# Reading a minibinder's interface with an EFG domain protein

The starting design is an 89-residue minibinder that lays a strand and a helix against its target, an elongation factor EFG domain-containing protein from Gammaproteobacteria.

Target sequence: MDSKEVAFVNAGRKAFLDAVSNAKPLVLEPMVDLEIAVPADSMGDITGDLSSRRGRVASTDAASGGRMVISGQAPLAEMGDYQSRLKSVTGGEGSYTMEFAGYEPAPAAVQKSLMASFEHPEDE

Starting binder: SPFDVEIEDVEQLSDNRYRALFKAKDGEDYTLEWWIEDGDLYVGIQPEDSKEGFFDYIIRFKNVKPEKIPAAVILAPAIFNALLELENQ

Folding the sequences together gives this model.
């Protein structure tokens, strides 16, 4: 197959949007699985911080020495500063691992903002 | 504008997977890769010189008719440009 078989029609904005209007475009973002080990007295701060990052807790397990292990998931986009944040919140005692967990829809507000930009575009 | 995007160097990677290049509004080069899964079109975008296999975003178009695929693939870079603007604000 060559480039002619996948040639793209460069259409006007309205014709373009009409062509894909029933396709309901959806933006997906990368998600990561988290394993977070912290002192038990930091649990409230850690779960609150995770929630603020659009994260969710899957489980918590007690470990020896007054520690807790939190298994959860959050969007990769929210994790850029997490190493620094975790050390600050736990006084240096916390650690974590992060693994790719697939793609999920970006927030509805993001999807709505994108669609609005195509209905009323501004040249830059 | 988001629609001021050109796609270059289209190649077929497999029976069901294609790749091309485009330059986004941030001035950087990206790969555009698309495939069909269960009747839906998926278009993934990542920096051209990125060393990972992770897309920065995937855009799914539901139940795209074959004749509409070129239009949907061209729309994906426009959506990506709009995402870049939102993230930089």
């Amino acid at each position: 197959m060559d480039s002619k078989e996948v040639a793209f029609v460069n259409a006007g904005r309205k014709a373009f949007l009409d062509a894909v209007s029933n396709a309901k475009p959806l933006v997906l973002e990368p998600m990561v699985d988290l394993e977070i080990a912290v002192p038990a007295d930091s649990m409230g701060d850690i779960t609150g911080d995770l929630s603020s990052r659009r994260g969710r807790v899957a489980s918590t397990d007690a470990a020896s020495g007054g520690r807790m292990v939190i298994s959860g998931q959050a969007p990769l986009a929210e994790m850029g500063d997490y190493q620094s944040r975790l050390k600050s919140v736990t006084g240096g005692e916390g650690s974590y691992t992060m693994e790719f967990a697939g793609y999920e829809p970006a927030p509805a507000a993001v999807q709505k903002s994108l669609m609005a930009s195509f209905e009323h575009p501004e040249d830059e | 504008s988001p629609f001021d995007v050109e796609i270059e160097d289209v190649e077929q990677l497999s029976d069901n997977r294609y790749r091309a290049l485009f330059k986004a509004k941030d001035g950087e080069d990206y790969t555009l890769e698309w495939w069909i899964e269960d009747g839906d079109l998926y278009v993934g975008i990542q920096p051209e010189d990125s060393k990972e296999g992770f897309f920065d975003y995937i855009i799914r178009f539901k139940n795209v008719k074959p004749e509409k695929i070129p239009a949907a693939v061209i729309l994906a870079p426009a959506i990506f440009n709009a995402l870049l603007e939102l993230e930089n604000q």

The binder's I58 and R60 pair backbone to backbone with the target's L28 and L26, while its helix covers a largely hydrophobic surface including target F16, L114 and F118. All structures and binding changes here are computed predictions, not measurements.

Substitutions always name binder residues. Each candidate is built on the running best, initially the starting design.

## F3W and F55M

Q: Do F3W and F55M weaken or strengthen the predicted grip?

A: They weaken it. Binder W3 keeps target R13, F16 and F118 and adds L17, while M55 still meets target Y103. Elsewhere, the binder's helix loses packing on target F118 and V27. That may matter, but neither substitution can be singled out.

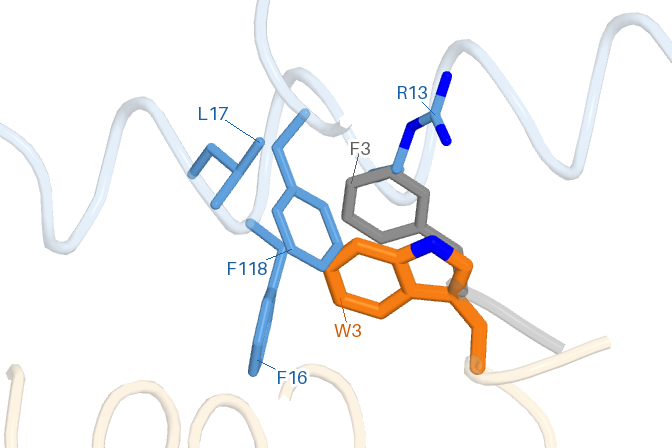
F3W, with the old side chain gray, the new one orange, and target R13, F16, L17 and F118 blue. In every panel, a dashed line is a polar contact in that particular model; the description keeps to bonds found in a majority of the models.

## I7H and P70F

Q: Do I7H and P70F push the predicted affinity up or down?

A: Neither, it seems. Binder I7 and P70 both rest on target F8, and neither replacement makes a steady contact. This suggests that packing on F8 is dispensable.

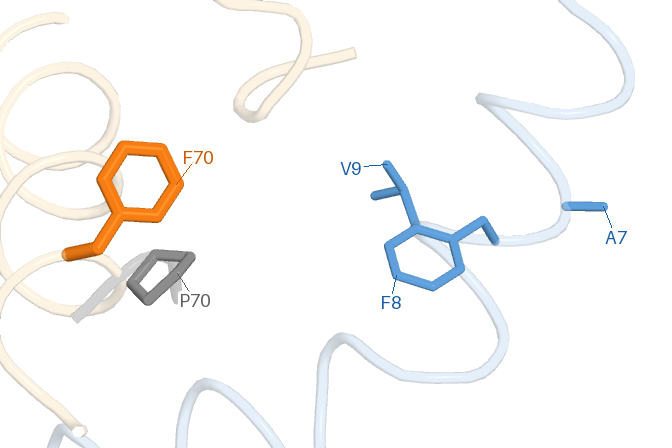
P70F beside target A7, F8 and V9.

## F3Y and K68L

Q: Do F3Y and K68L raise predicted binding?

A: They don't; binding is flat. The binder's loop residue Y3 keeps target R13 and F16 but loses F118. In the helix, K68 has no steady partner, and L68 only grazes target A19.

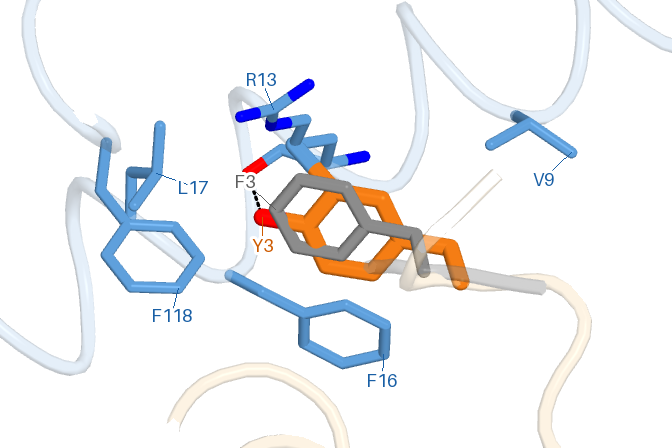
F3Y near target R13, F16 and F118, with the old binder laid onto the new pose.

## I79Y and L83Y

Q: Is the I79Y and L83Y candidate predicted to outperform the running best?

A: No, it underperforms badly. In the binder's helix, I79 packs against target F118, and L83 against V27 and L114. With two tyrosines, no reliable binding arrangement emerges. Bulky, polar-tipped rings may not fit this greasy surface, though either could be responsible.

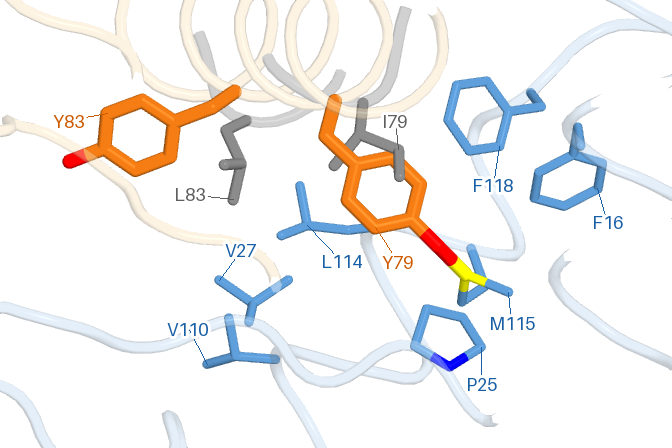
I79Y and L83Y among target residues including V27, L114 and F118.

## A71G

Q: Does A71G loosen or tighten the modelled grip?

A: Neither, the grip is essentially unchanged. Removing this methyl group from the binder's helix ends its contact with target F16. Binder I79 picks up F16, perhaps compensating.

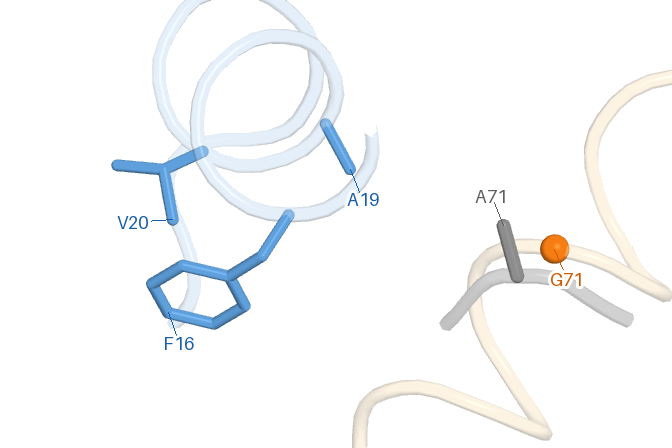
A71G near target F16, A19 and V20.

## Y57M

Q: Which way does Y57M move the predicted affinity?

A: Down. On the binder's pairing strand, Y57 lies against target V27 and E29. Methionine keeps only V27, and binder L83 loses its own contact with V27. A flexible chain probably covers this strand less well than a flat ring.

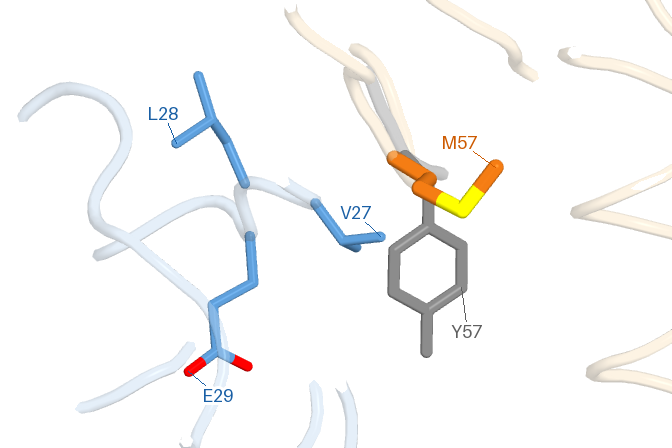
Y57M alongside target V27, L28 and E29.

## I58T and I74L

Q: Do I58T and I74L increase computed binding?

A: They don't; they lower it. Binder T58 preserves the backbone pairing and the contacts with target L28 and Y103, but puts a smaller, more polar group there. In the helix, L74 trades target F8 and V9 for F16, and binder L83 and L86 lose some packing. Either substitution could carry the cost.

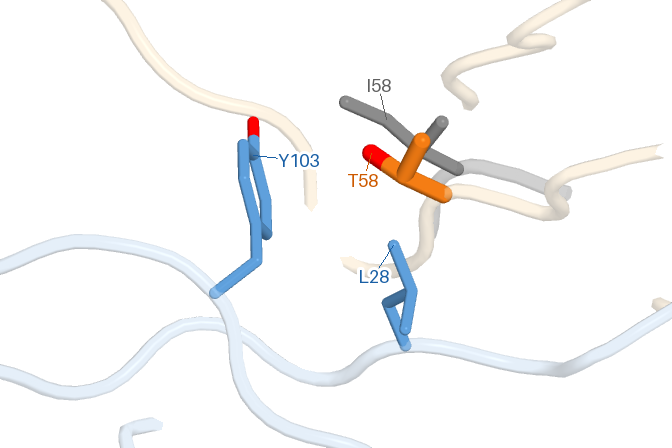
I58T beside target L28 and Y103.

## F61I

Q: Is the F61I candidate expected to bind better than the running best?

A: No, it does far worse. F61, on the binder's pairing strand, rests on target A23 and P25, and with isoleucine the complex has no dependable pose. Aromatic rings stack well on proline, so hydrophobicity alone is probably insufficient here.

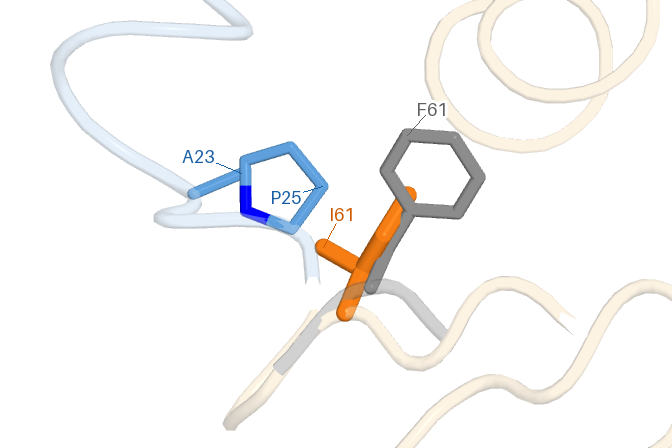
F61I near target A23 and P25.

## Y57W and E85L

Q: Do Y57W and E85L weaken or strengthen the predicted hold?

A: Neither, it stays about the same. Binder W57 keeps target V27 and loses E29, just as methionine does, while helix position 85 has no steady contact either way. Unless L85 compensates, an aromatic ring at 57 seems to matter more than reaching E29.

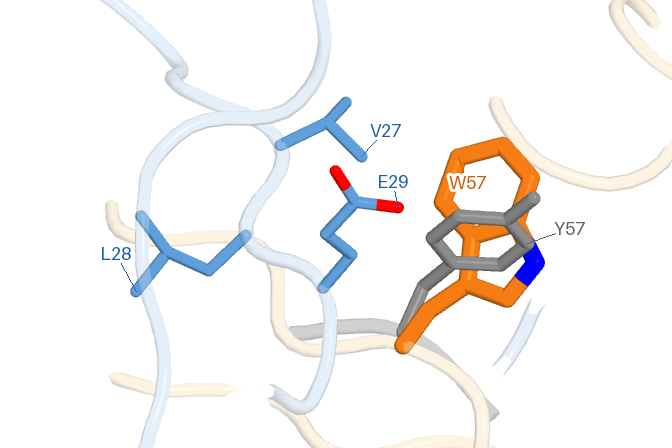
Y57W alongside target V27, L28 and E29.

## R60F

Q: Does R60F push the predicted affinity up or down?

A: Up. Binder R60 packs on target L26 and hydrogen-bonds to the backbone of K24. Phenylalanine gives up that bond but keeps the strand pairing and covers both L26 and L28. A nonpolar ring plausibly suits these leucines better than a charged chain, even though binder K62 loses its backbone bond to target A23. This candidate becomes the running best.

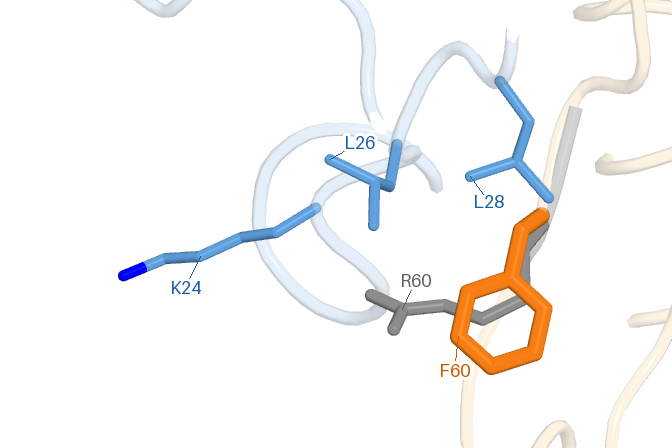
R60F beside target K24, L26 and L28.

## L83M

Q: Does L83M raise predicted binding?

A: It doesn't; it lowers it. In the binder's helix, M83 touches target V27 and L114 just as leucine does, so its contacts don't explain the drop. Leucine's branched, less flexible shape may simply fit better.

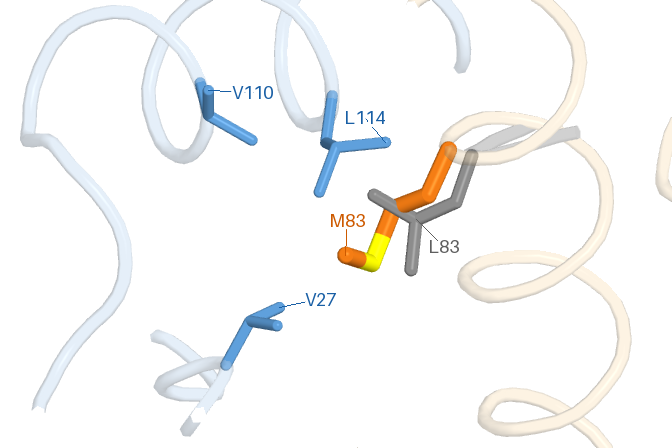
L83M near target V27, V110 and L114.

## F55Y and L83I

Q: Does the F55Y and L83I candidate outperform the running best in predicted binding?

A: No, it falls far behind. The binder's loop residue Y55 keeps a backbone hydrogen bond to target Y103 but stops packing against it. I83 still meets target V27 and L114, yet the binder shifts position. Isoleucine branches nearer the backbone than leucine and may sit awkwardly, but the two effects can't be separated.

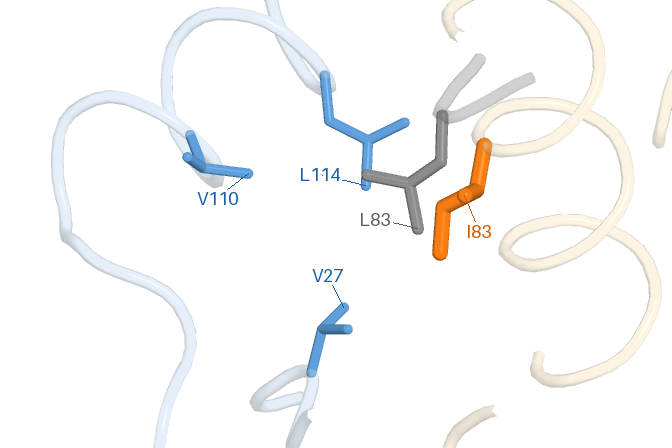
L83I near target V27, V110 and L114.

## F55H and F60W

Q: What do F55H and F60W do to the modelled grip?

A: They weaken it greatly. Binder H55, like Y55, keeps the backbone bond to target Y103 without the packing. W60 stays paired with target L26 but loses L28, the contact phenylalanine gained. Either loss could matter.

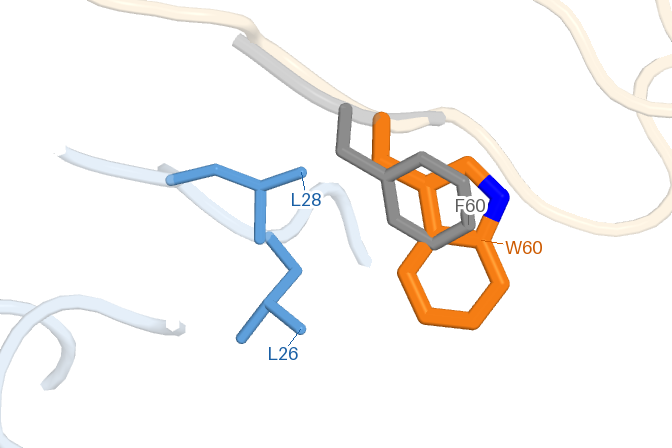
F60W beside target L26 and L28.

## L83A

Q: Does L83A send the expected affinity up or down?

A: Sharply down. Where binder L83 packs between target V27 and L114, alanine only brushes L114. It probably leaves a gap, which together with the methionine result suggests that both size and shape count.

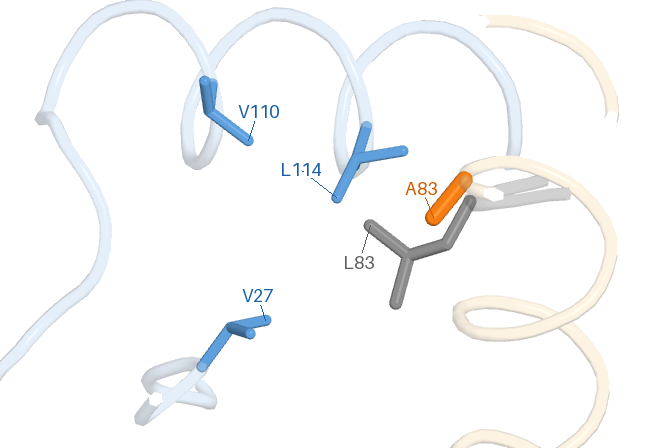
L83A near target V27, V110 and L114.

## K25R

Q: Does K25R increase computed binding?

A: It doesn't; binding is level. K25, in a binder loop, only grazes target E122. Arginine keeps the positive charge but finds no steady partner, so this position appears peripheral.

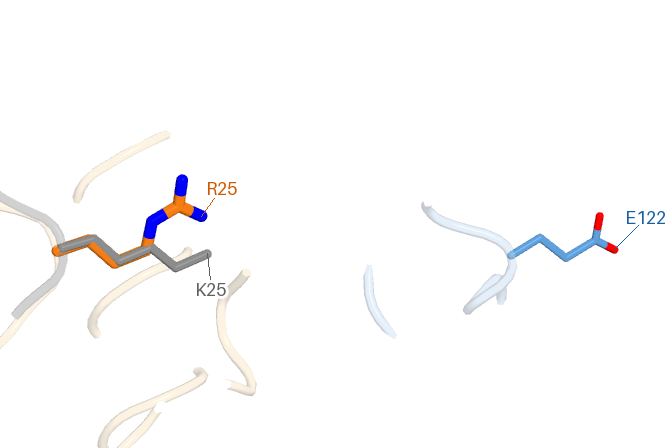
K25R near target E122.

## I74N and L75I

Q: Is the I74N and L75I candidate predicted to outperform the running best?

A: Yes, it outperforms. In the running best, binder I74 no longer has a steady contact, whereas N74 meets target V6 and V9. Next door, I75 keeps target F16 and exchanges V20 for A15 and A19. Binder K68 also gains a salt bridge with target D18 and packing on N22.

The binder's helix seems to seat better against the target's, though neither substitution can take the credit alone. Both join R60F in the running best.

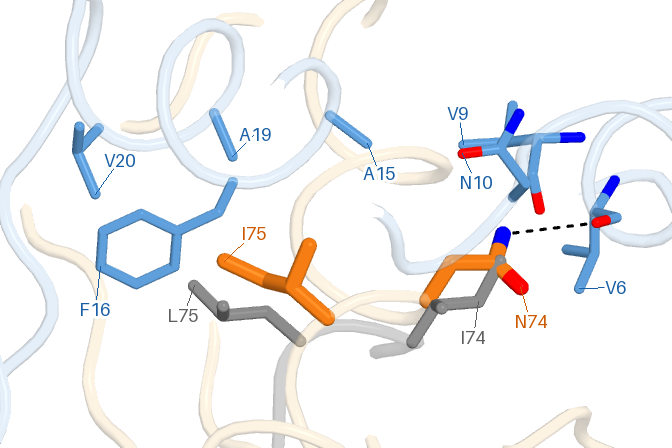
I74N and L75I among target residues including V6, V9, A15, F16 and A19.

## V73Y and N74F

Q: Do V73Y and N74F weaken or strengthen the predicted grip?

A: They weaken it. Binder position 73 has no steady contact before or after, while F74 leaves target V6 and V9 for G12, R13 and F16. The binder shifts, and its F60 loses target L28. The larger ring may displace the helix, although Y73 could contribute.

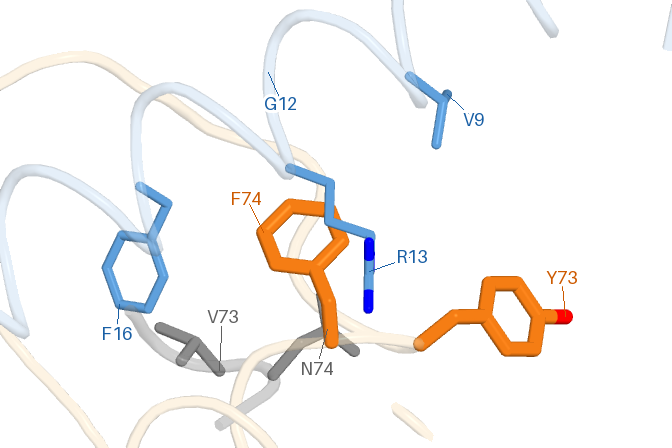
V73Y and N74F with target V9, G12, R13 and F16, the old binder laid onto the new pose.

## The resulting design

The best design carries R60F, I74N and L75I. It is predicted to bind far better than the start, with a confidently modelled interface.

Final binder: SPFDVEIEDVEQLSDNRYRALFKAKDGEDYTLEWWIEDGDLYVGIQPEDSKEGFFDYIIFFKNVKPEKIPAAVNIAPAIFNALLELENQ

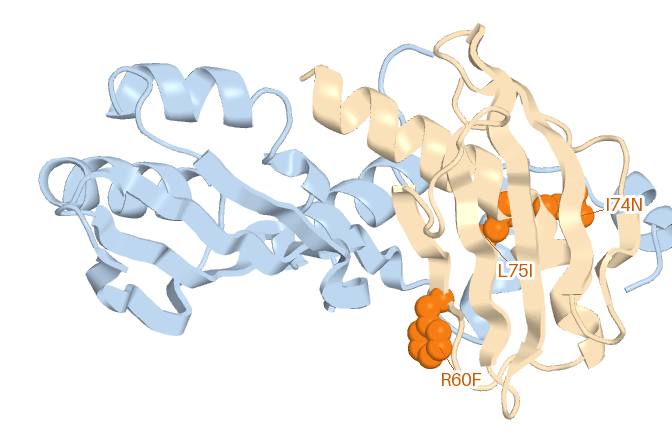
The final complex, with the target pale blue, the binder pale orange and the changed side chains as orange spheres.

## What this target wants

The predictions favor a binder strand paired with target L26 and L28 and lined with hydrophobic side chains. On the binder, that means an aromatic ring at 57 over target V27, phenylalanine at 60 across the two leucines, and phenylalanine at 61 against target P25. Binder I58 and F55 are worth keeping beside target Y103, though their replacements come only in paired substitutions.

Along the binder's helix, the predictions favor leucine at 83, by target V27, and retaining I79 against target F16, L114 and F118. N74 with I75 is the preferred pair facing the target helix around V9 and F16. Binder positions 7, 25, 70, 71 and 85 appear more forgiving.

The changes to avoid, on these predictions, are methionine at 57, isoleucine at 61, and alanine or methionine at 83. Extra bulk at 74, 79 and 83, or tryptophan at 60, is also suspect, though never tested alone. The modelled interface seems to reward a close fit more than a larger side chain.